The nanobody covered a patch of the FeoA-like domain-containing ferrous iron transporter protein from Eubacteriales where helices met beta strands and their connecting loops. The surface mixed hydrophobic side chains with acidic and basic ones.

Target sequence: MTIVDGMIDGTYIVTDISMEGPIMRRLESLGINSGTKLRLMNRKRNGTVIIKVRGTRWAIGKDIAGGILVNPAEGEDANGSN

Starting nanobody: EVQVVESGGGLVQPGGSLRLSCAASGFSLSSDFADIGWYRQAPGNQHERVAIITFLGRTEYPDSVKGRFTISRDNAKNTGYLQMNSLKSEDTAVYYCATTLGIVPVDEYDYWGQGTQVTVSS

Predicted complex (target, then binder):
């Protein structure tokens, strides 16, 4: 799934970035890469998503957000255990 | 420091054409992965979005302008454009350019120009 498909206030782990090299390098320079934990804060009417990474909120444009592939944070969420 | 300035508005007859420009400064449309949108507001109305072009070049238009308006961008000139053809009196409005930067801190992602008047009248 992409971060665009996430639930507001949901926490996710980046699995891949399917974008061209310059965009990937820019995200990596900001510490957003495979394995990064992020929280989806909001989606704007123009398709921009607001994410939180390590306490910092970032605005990510529609097409770029569509290239950030994620899974729900860690395997415990998948099992439903307490 | 991020700023956009519209130009190209004016008076035109029905059926005529205008090309609006949106000059960006303080950032790079390519390096900052910017999306560009055009909006308009007629007297007594709310803002209406009339075109968007994303960083990857995908465009969207509402039915009211589809087929008549074309948004484009020239990243080398750091400028977006709105080509308006087959203009009608109902297109009369102040037209605003807005940019959304693709990867920025949340307080710095969306910038609007001051607007340019387009008047379509006989």
């Amino acid at each position: 799934m992409t971060i665009v498909d996430g639930m507001i206030d949901g926490t996710y782990i980046v699995t891949d970035i399917s974008m061209e090299g310059p965009i990937m390098r820019r995200l990596e320079s900001l510490g957003i890469n495979s394995g990064t934990k992020l929280r989806l804060m909001n989606r704007k009417r123009n398709g921009t998503v607001i994410i939180k990474v390590r306490g910092t909120r970032w605005a990510i444009g529609k097409d770029i957000a569509g290239g950030i592939l994620v899974n729900p944070a860690e395997g415990e969420d998948a099992n439903g255990s307490n | 420091e991020v700023q956009v300035v519209e130009s190209g508005g004016g008076l035109v007859q029905p059926g005529g054409s205008l090309r609006l420009s949106c000059a960006a400064s303080g950032f790079s449309l390519s390096s900052d992965f910017a999306d560009i949108g055009w909006y308009r507001q007629a007297p007594g109305n709310q803002h209406e979005r009339v075109a968007i072009i994303t960083f990857l070049g995908r465009t969207e238009y509402p039915d009211s302008v589809k087929g008549r308006f074309t948004i484009s961008r020239d990243n080398a000139k750091n400028t977006g454009y709105l080509q308006m053809n087959s203009l009608k009196s109902e297109d009369t409005a102040v037209y605003y350019c807005a940019t959304t930067l693709g990867i920025v801190p949340v307080d710095e992602y969306d910038y609007w120009g001051q607007g340019t008047q387009v008047t379509v009248s006989s």

All structures and binding effects here were computed, and none was checked by experiment. Residues were numbered sequentially along each chain, without an antibody numbering scheme. Each step mutated the template, meaning the best nanobody so far, beginning with a design that could not be placed reliably on the target.

## Step 1: Gly102Pro

Gly102Pro, in the binder's CDR3 loop, ranked worse than the starting design. Proline restricts the backbone and lacks glycine's amide hydrogen, but neither version had a dependable binding position, so the cause remained open.

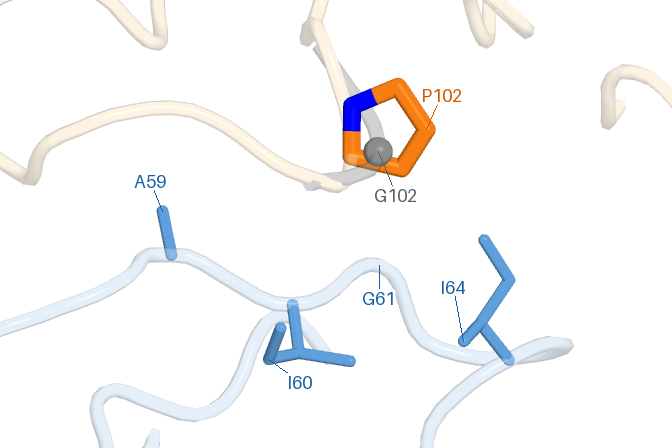
Gly102Pro, with the old residue in gray, the new one in orange, and target residues Ala59, Ile60, Gly61 and Ile64 in blue. Here and below, any dashes link polar atoms that lie close in one sampled model; only those that persist from model to model count as bonds in the text.

## Step 2: Ile103Trp

Next door, Ile103Trp weakened the modelled interaction. A large aromatic group replaced a branched aliphatic one, and the placement stayed too uncertain to tell whether bulk was the problem.

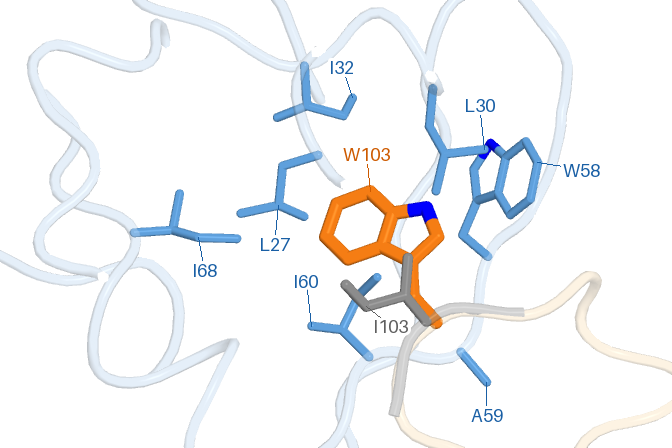
Ile103Trp with target residues including Leu27, Leu30, Trp58 and Ile60.

## Step 3: Val104Arg

With Val104Arg, also in CDR3, the design ranked about the same, and valine stayed. This variant did settle into a defined position, with Arg104 resting against target Ala59 and their backbones hydrogen-bonded. Its positive charge lay near target Lys44, however, which may have offset any benefit.

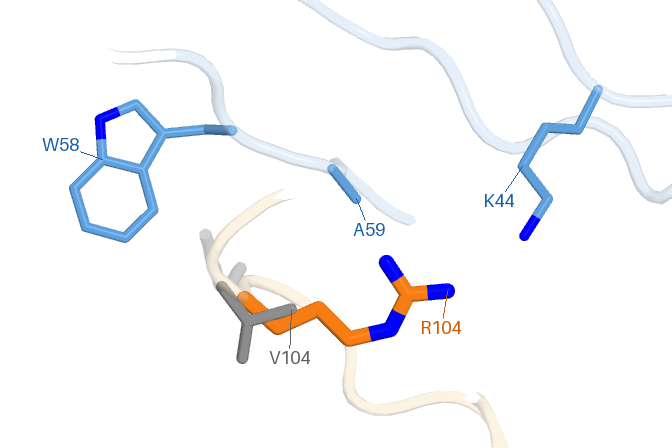
Val104Arg with target Lys44, Trp58 and Ala59.

## Step 4: Val104Tyr

The Val104Tyr variant was predicted to bind more weakly. Like valine, the bulkier tyrosine left the docking unresolved, with no trustworthy contacts to explain the decline.

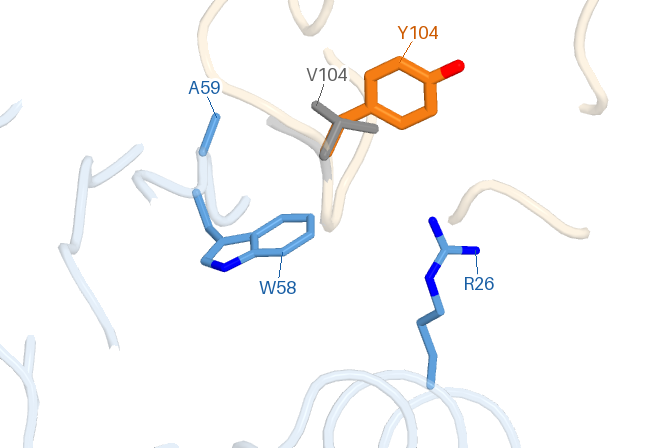
Val104Tyr with target Arg26, Trp58 and Ala59.

## Step 5: Tyr109His

Tyr109His, farther along CDR3, left the ranking essentially unchanged and was not kept. The complex was ill-defined with either ring, so little could be learned about their contacts.

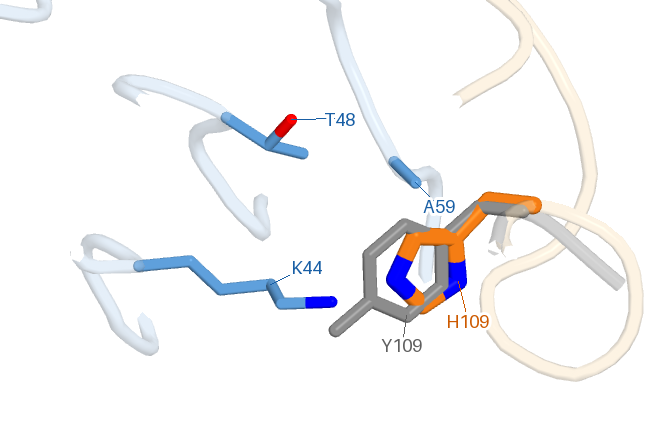
Tyr109His with target Lys44, Thr48 and Ala59.

## Step 6: Val104Ser

Val104Ser ranked better and became the template. The nanobody now had a well-defined position, with Ser104 hydrogen-bonded to target Ala59, backbone to backbone. Arginine had made that bond too, so serine's advantage plausibly lay in being small, polar and uncharged, letting the backbones meet without crowding or repulsion.

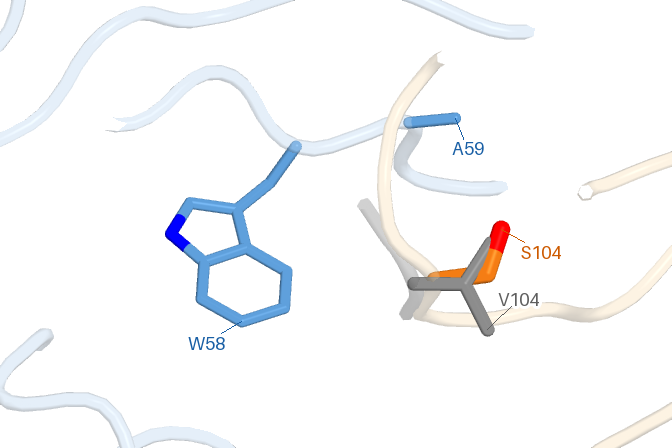
Val104Ser with target Trp58 and Ala59.

## Step 7: Ser104Met

The modelled interaction got weaker with Ser104Met. Where serine had paired with target Ala59, methionine left the binder without a reliable position. A longer, nonpolar side chain seemed poorly suited to this close approach to the target strand.

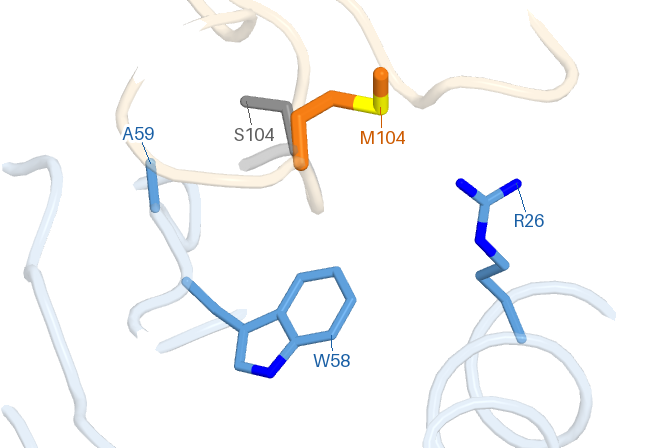
Ser104Met with target Arg26, Trp58 and Ala59.

## Step 8: Arg58Ser

In CDR2, Arg58Ser made little difference to predicted binding, and the template kept arginine. Arg58 had formed a salt bridge with target Asp63, whereas serine made no lasting contact. The bridge apparently added little, as can happen when charged groups are nearly as well satisfied by water.

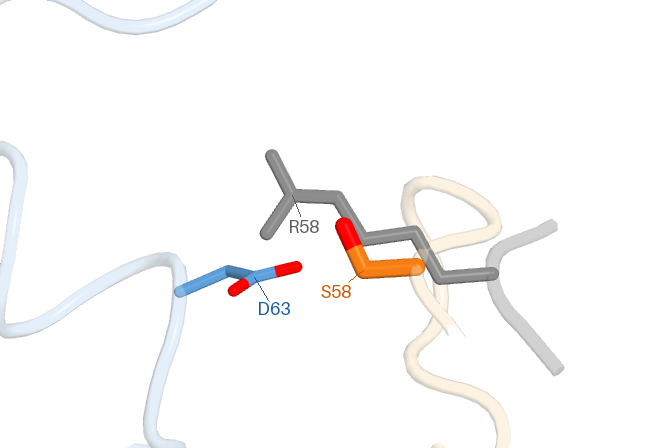
Arg58Ser with target Asp63.

## Step 9: Ser30Asp and Arg58Ser

Combining Ser30Asp in CDR1 with Arg58Ser ranked level with the template, and neither was adopted. Binder position 30 had no consistent target partner as serine or aspartate, and the salt bridge to target Asp63 again looked dispensable.

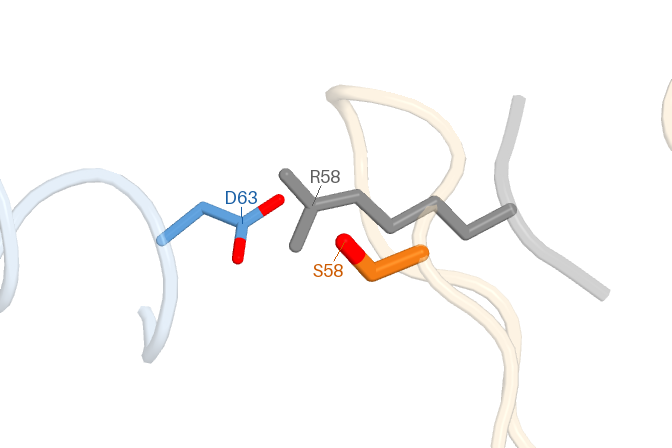
Arg58Ser, from the paired mutations, with target Asp63.

## Step 10: Leu56Arg

The CDR2 mutation Leu56Arg strengthened the modelled interaction and was carried forward. Leucine had rested against target Asp63. Arginine hydrogen-bonded to that residue's backbone and formed a salt bridge with target Glu20, suggesting that a long, positive side chain suited this acidic patch better than a hydrocarbon.

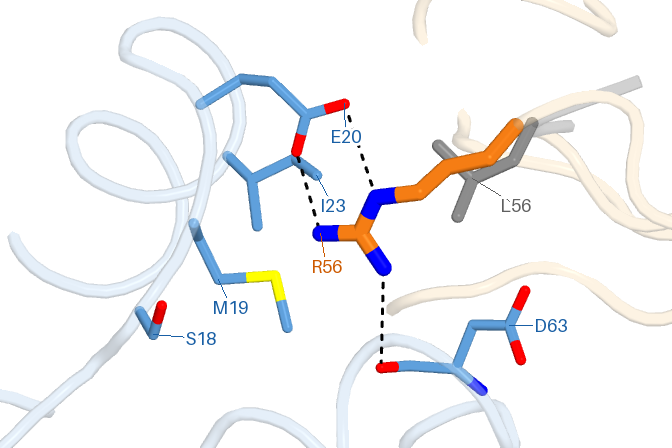
Leu56Arg with target residues including Met19, Glu20, Ile23 and Asp63.

## Step 11: Thr54Arg

With Thr54Arg, also in CDR2, the nanobody was predicted to bind far more tightly, and the mutation joined the template. Threonine had touched and hydrogen-bonded to target Asp63. Arginine lay against target Lys62 and Asp63 and reached the backbone of target Asn46 with a hydrogen bond.

In CDR3, binder Val106 also gained a backbone hydrogen bond with target Arg57. The longer reach may have seated the whole nanobody better, outweighing the nearby positive charge of Lys62.

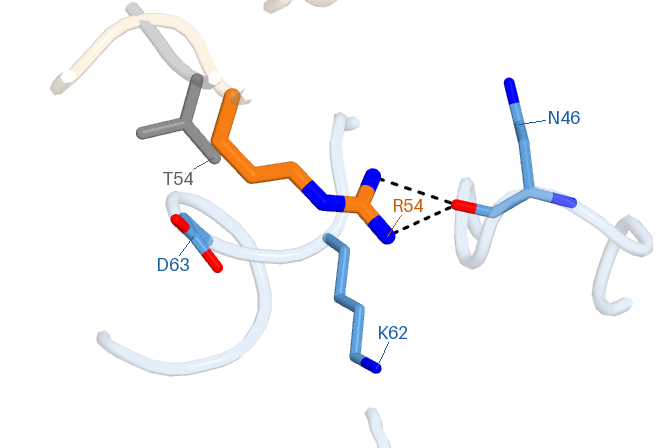
Thr54Arg with target Asn46, Lys62 and Asp63.

## Step 12: Ser104Tyr

Ser104Tyr ranked far worse. Tyrosine retained the backbone bond to target Ala59, packed against that residue and added a hydrogen bond to target Lys44. Meanwhile, binder Tyr109 lost its packing against Lys44, so the new ring may have gained its contacts by displacing a more useful one.

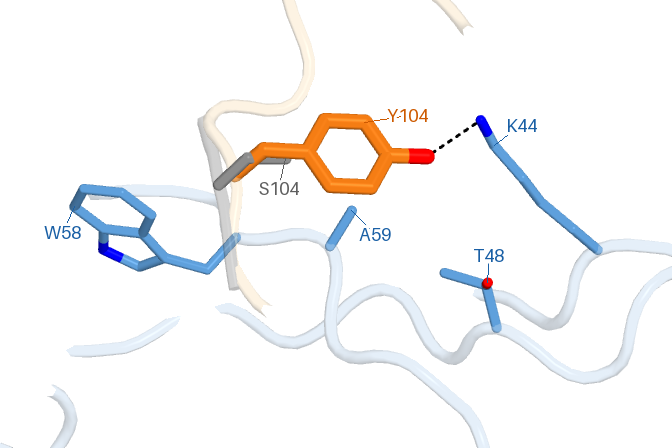
Ser104Tyr with target Lys44, Thr48, Trp58 and Ala59.

## Step 13: Ser104Asp

Ser104Asp made the modelled interaction much weaker. The backbone bond to target Ala59 survived, and binder Asp110 gained a salt bridge with target Lys44. But binder Val106 lost its packing on target Ile50 and its backbone bond with target Arg57, while binder Tyr109 came away from target Thr48. A charge at position 104 probably disturbed how the rest of CDR3 lay.

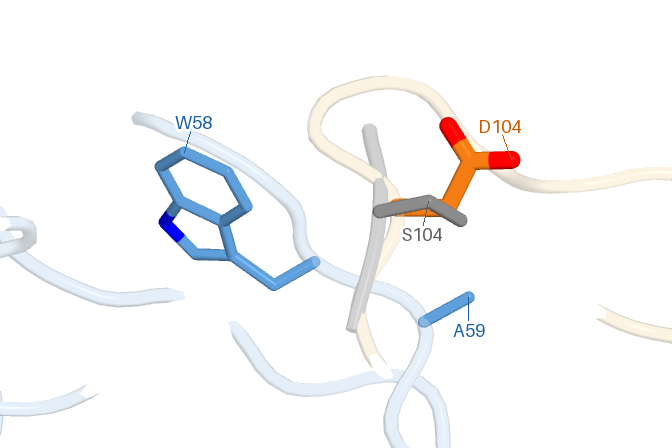
Ser104Asp with target Trp58 and Ala59.

## Step 14: Arg54His

The Arg54His variant was predicted to bind far more weakly. Like the original threonine, histidine touched and hydrogen-bonded to target Asp63 without engaging target Asn46. Binder Val106 lost its backbone bond with target Arg57, and binder Asp35 now sat near the similarly negative Asp63. This supported the idea that arginine's length and charge mattered.

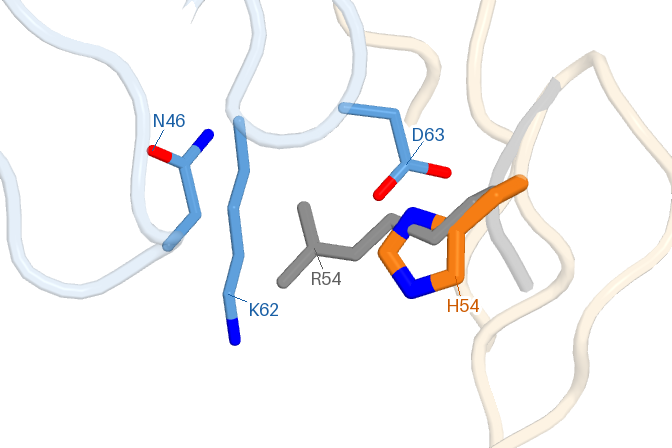
Arg54His with target Asn46, Lys62 and Asp63.

## Step 15: Val106Glu

Predicted binding held steady with Val106Glu in CDR3, so valine remained. Glutamate preserved the packing against target Ile50 and Arg57 and the backbone bond with Arg57, and added a salt bridge to it. The cost of stripping water from the charges may have cancelled their attraction.

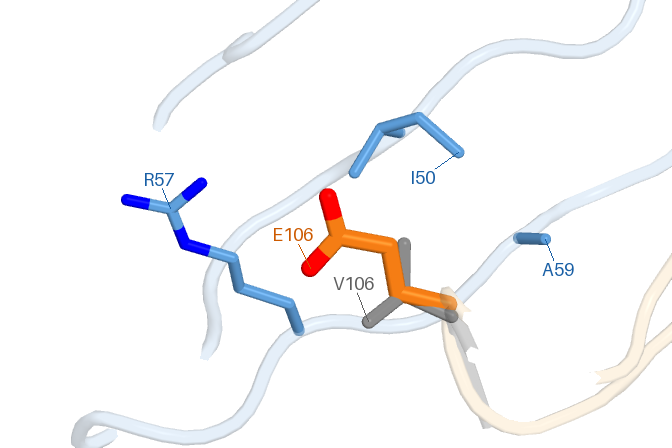
Val106Glu with target Ile50, Arg57 and Ala59.

## Step 16: Ile103Tyr and Ser104Ile

Together, Ile103Tyr and Ser104Ile ranked far worse. In the template, Ile103 nestled among target Arg26, Leu27, Ile60 and Ile64, while Ser104 paired with target Ala59. The double mutant could not be placed with confidence. Extra bulk at either position could have been responsible, and the two effects were not separated.

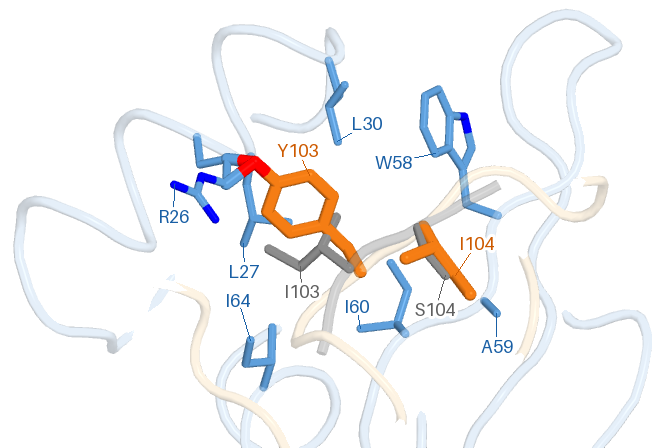
Ile103Tyr and Ser104Ile with target residues including Arg26, Leu27, Ala59, Ile60 and Ile64.

## Step 17: Arg56Leu

Arg56Leu, a return to the starting residue, weakened the modelled interaction. The salt bridge to target Glu20 disappeared, and leucine only grazed target Met19, Ile23 and Asp63. Binder Phe55 also lost contact with target Ile64, hinting that arginine helped hold its neighbor in place.

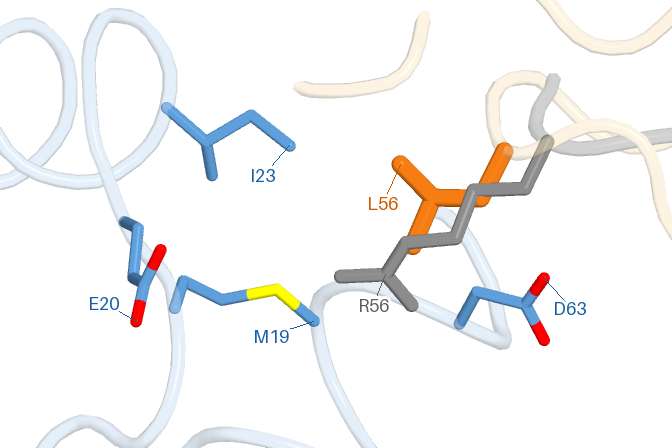
Arg56Leu with target Met19, Glu20, Ile23 and Asp63.

## Step 18: Thr100Ala and Val106Ala

The CDR3 pair Thr100Ala and Val106Ala ranked better, and both were kept. Position 100 gave up a hydrogen bond to target Asn46 and now only brushed Asn46 and Thr48. Ala106 maintained valine's contacts with target Ile50 and Arg57, including the backbone bond, and added packing against target Trp58. Smaller side chains may have let the loop settle closer, though neither mutation could be credited alone.

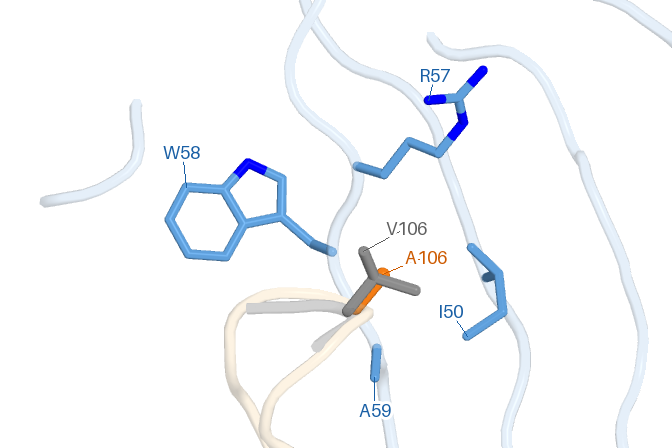
Val106Ala, from the paired mutations, with target Ile50, Arg57, Trp58 and Ala59.

## The resulting nanobody

The best design overall carried Thr54Arg, Leu56Arg, Thr100Ala, Val104Ser and Val106Ala. It ranked far better than the start and had a confidently predicted interface.

Final sequence: EVQVVESGGGLVQPGGSLRLSCAASGFSLSSDFADIGWYRQAPGNQHERVAIIRFRGRTEYPDSVKGRFTISRDNAKNTGYLQMNSLKSEDTAVYYCATALGISPADEYDYWGQGTQVTVSS

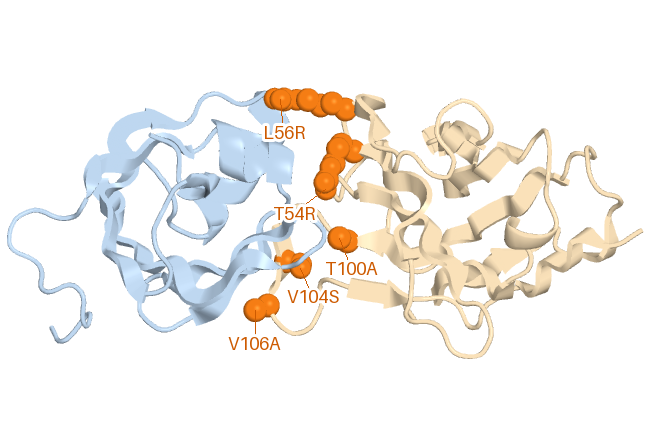
The whole final complex, with the target in pale blue, the binder in pale orange and the side chains that differ from the start as orange spheres.

## What this target wanted

The predictions favored a CDR3 lying along the target backbone, with binder Gly102, Ser104 and Ala106 hydrogen-bonded to Gly61, Ala59 and Arg57, respectively. Position 104 did best with small, neutral serine, while position 106 accommodated alanine, valine or glutamate. Hydrophobic packing surrounded this pairing: binder Ile103, Phe33 and Phe55 met the target helices, and Pro105 and Tyr109 met the strands. Binder Asp32, never varied, formed a salt bridge with target Arg26.

In CDR2, the predictions favored long, positive side chains, with Arg54 reaching the backbone of target Asn46 and Arg56 pairing with target Glu20. They disfavored the shorter residues tried at those positions, bulk or charge in place of Ser104 and, with less structural evidence, proline at 102 or a large aromatic at 103. A salt bridge alone was a poor guide, since removing one at binder position 58 or adding one at 106 hardly changed predicted binding.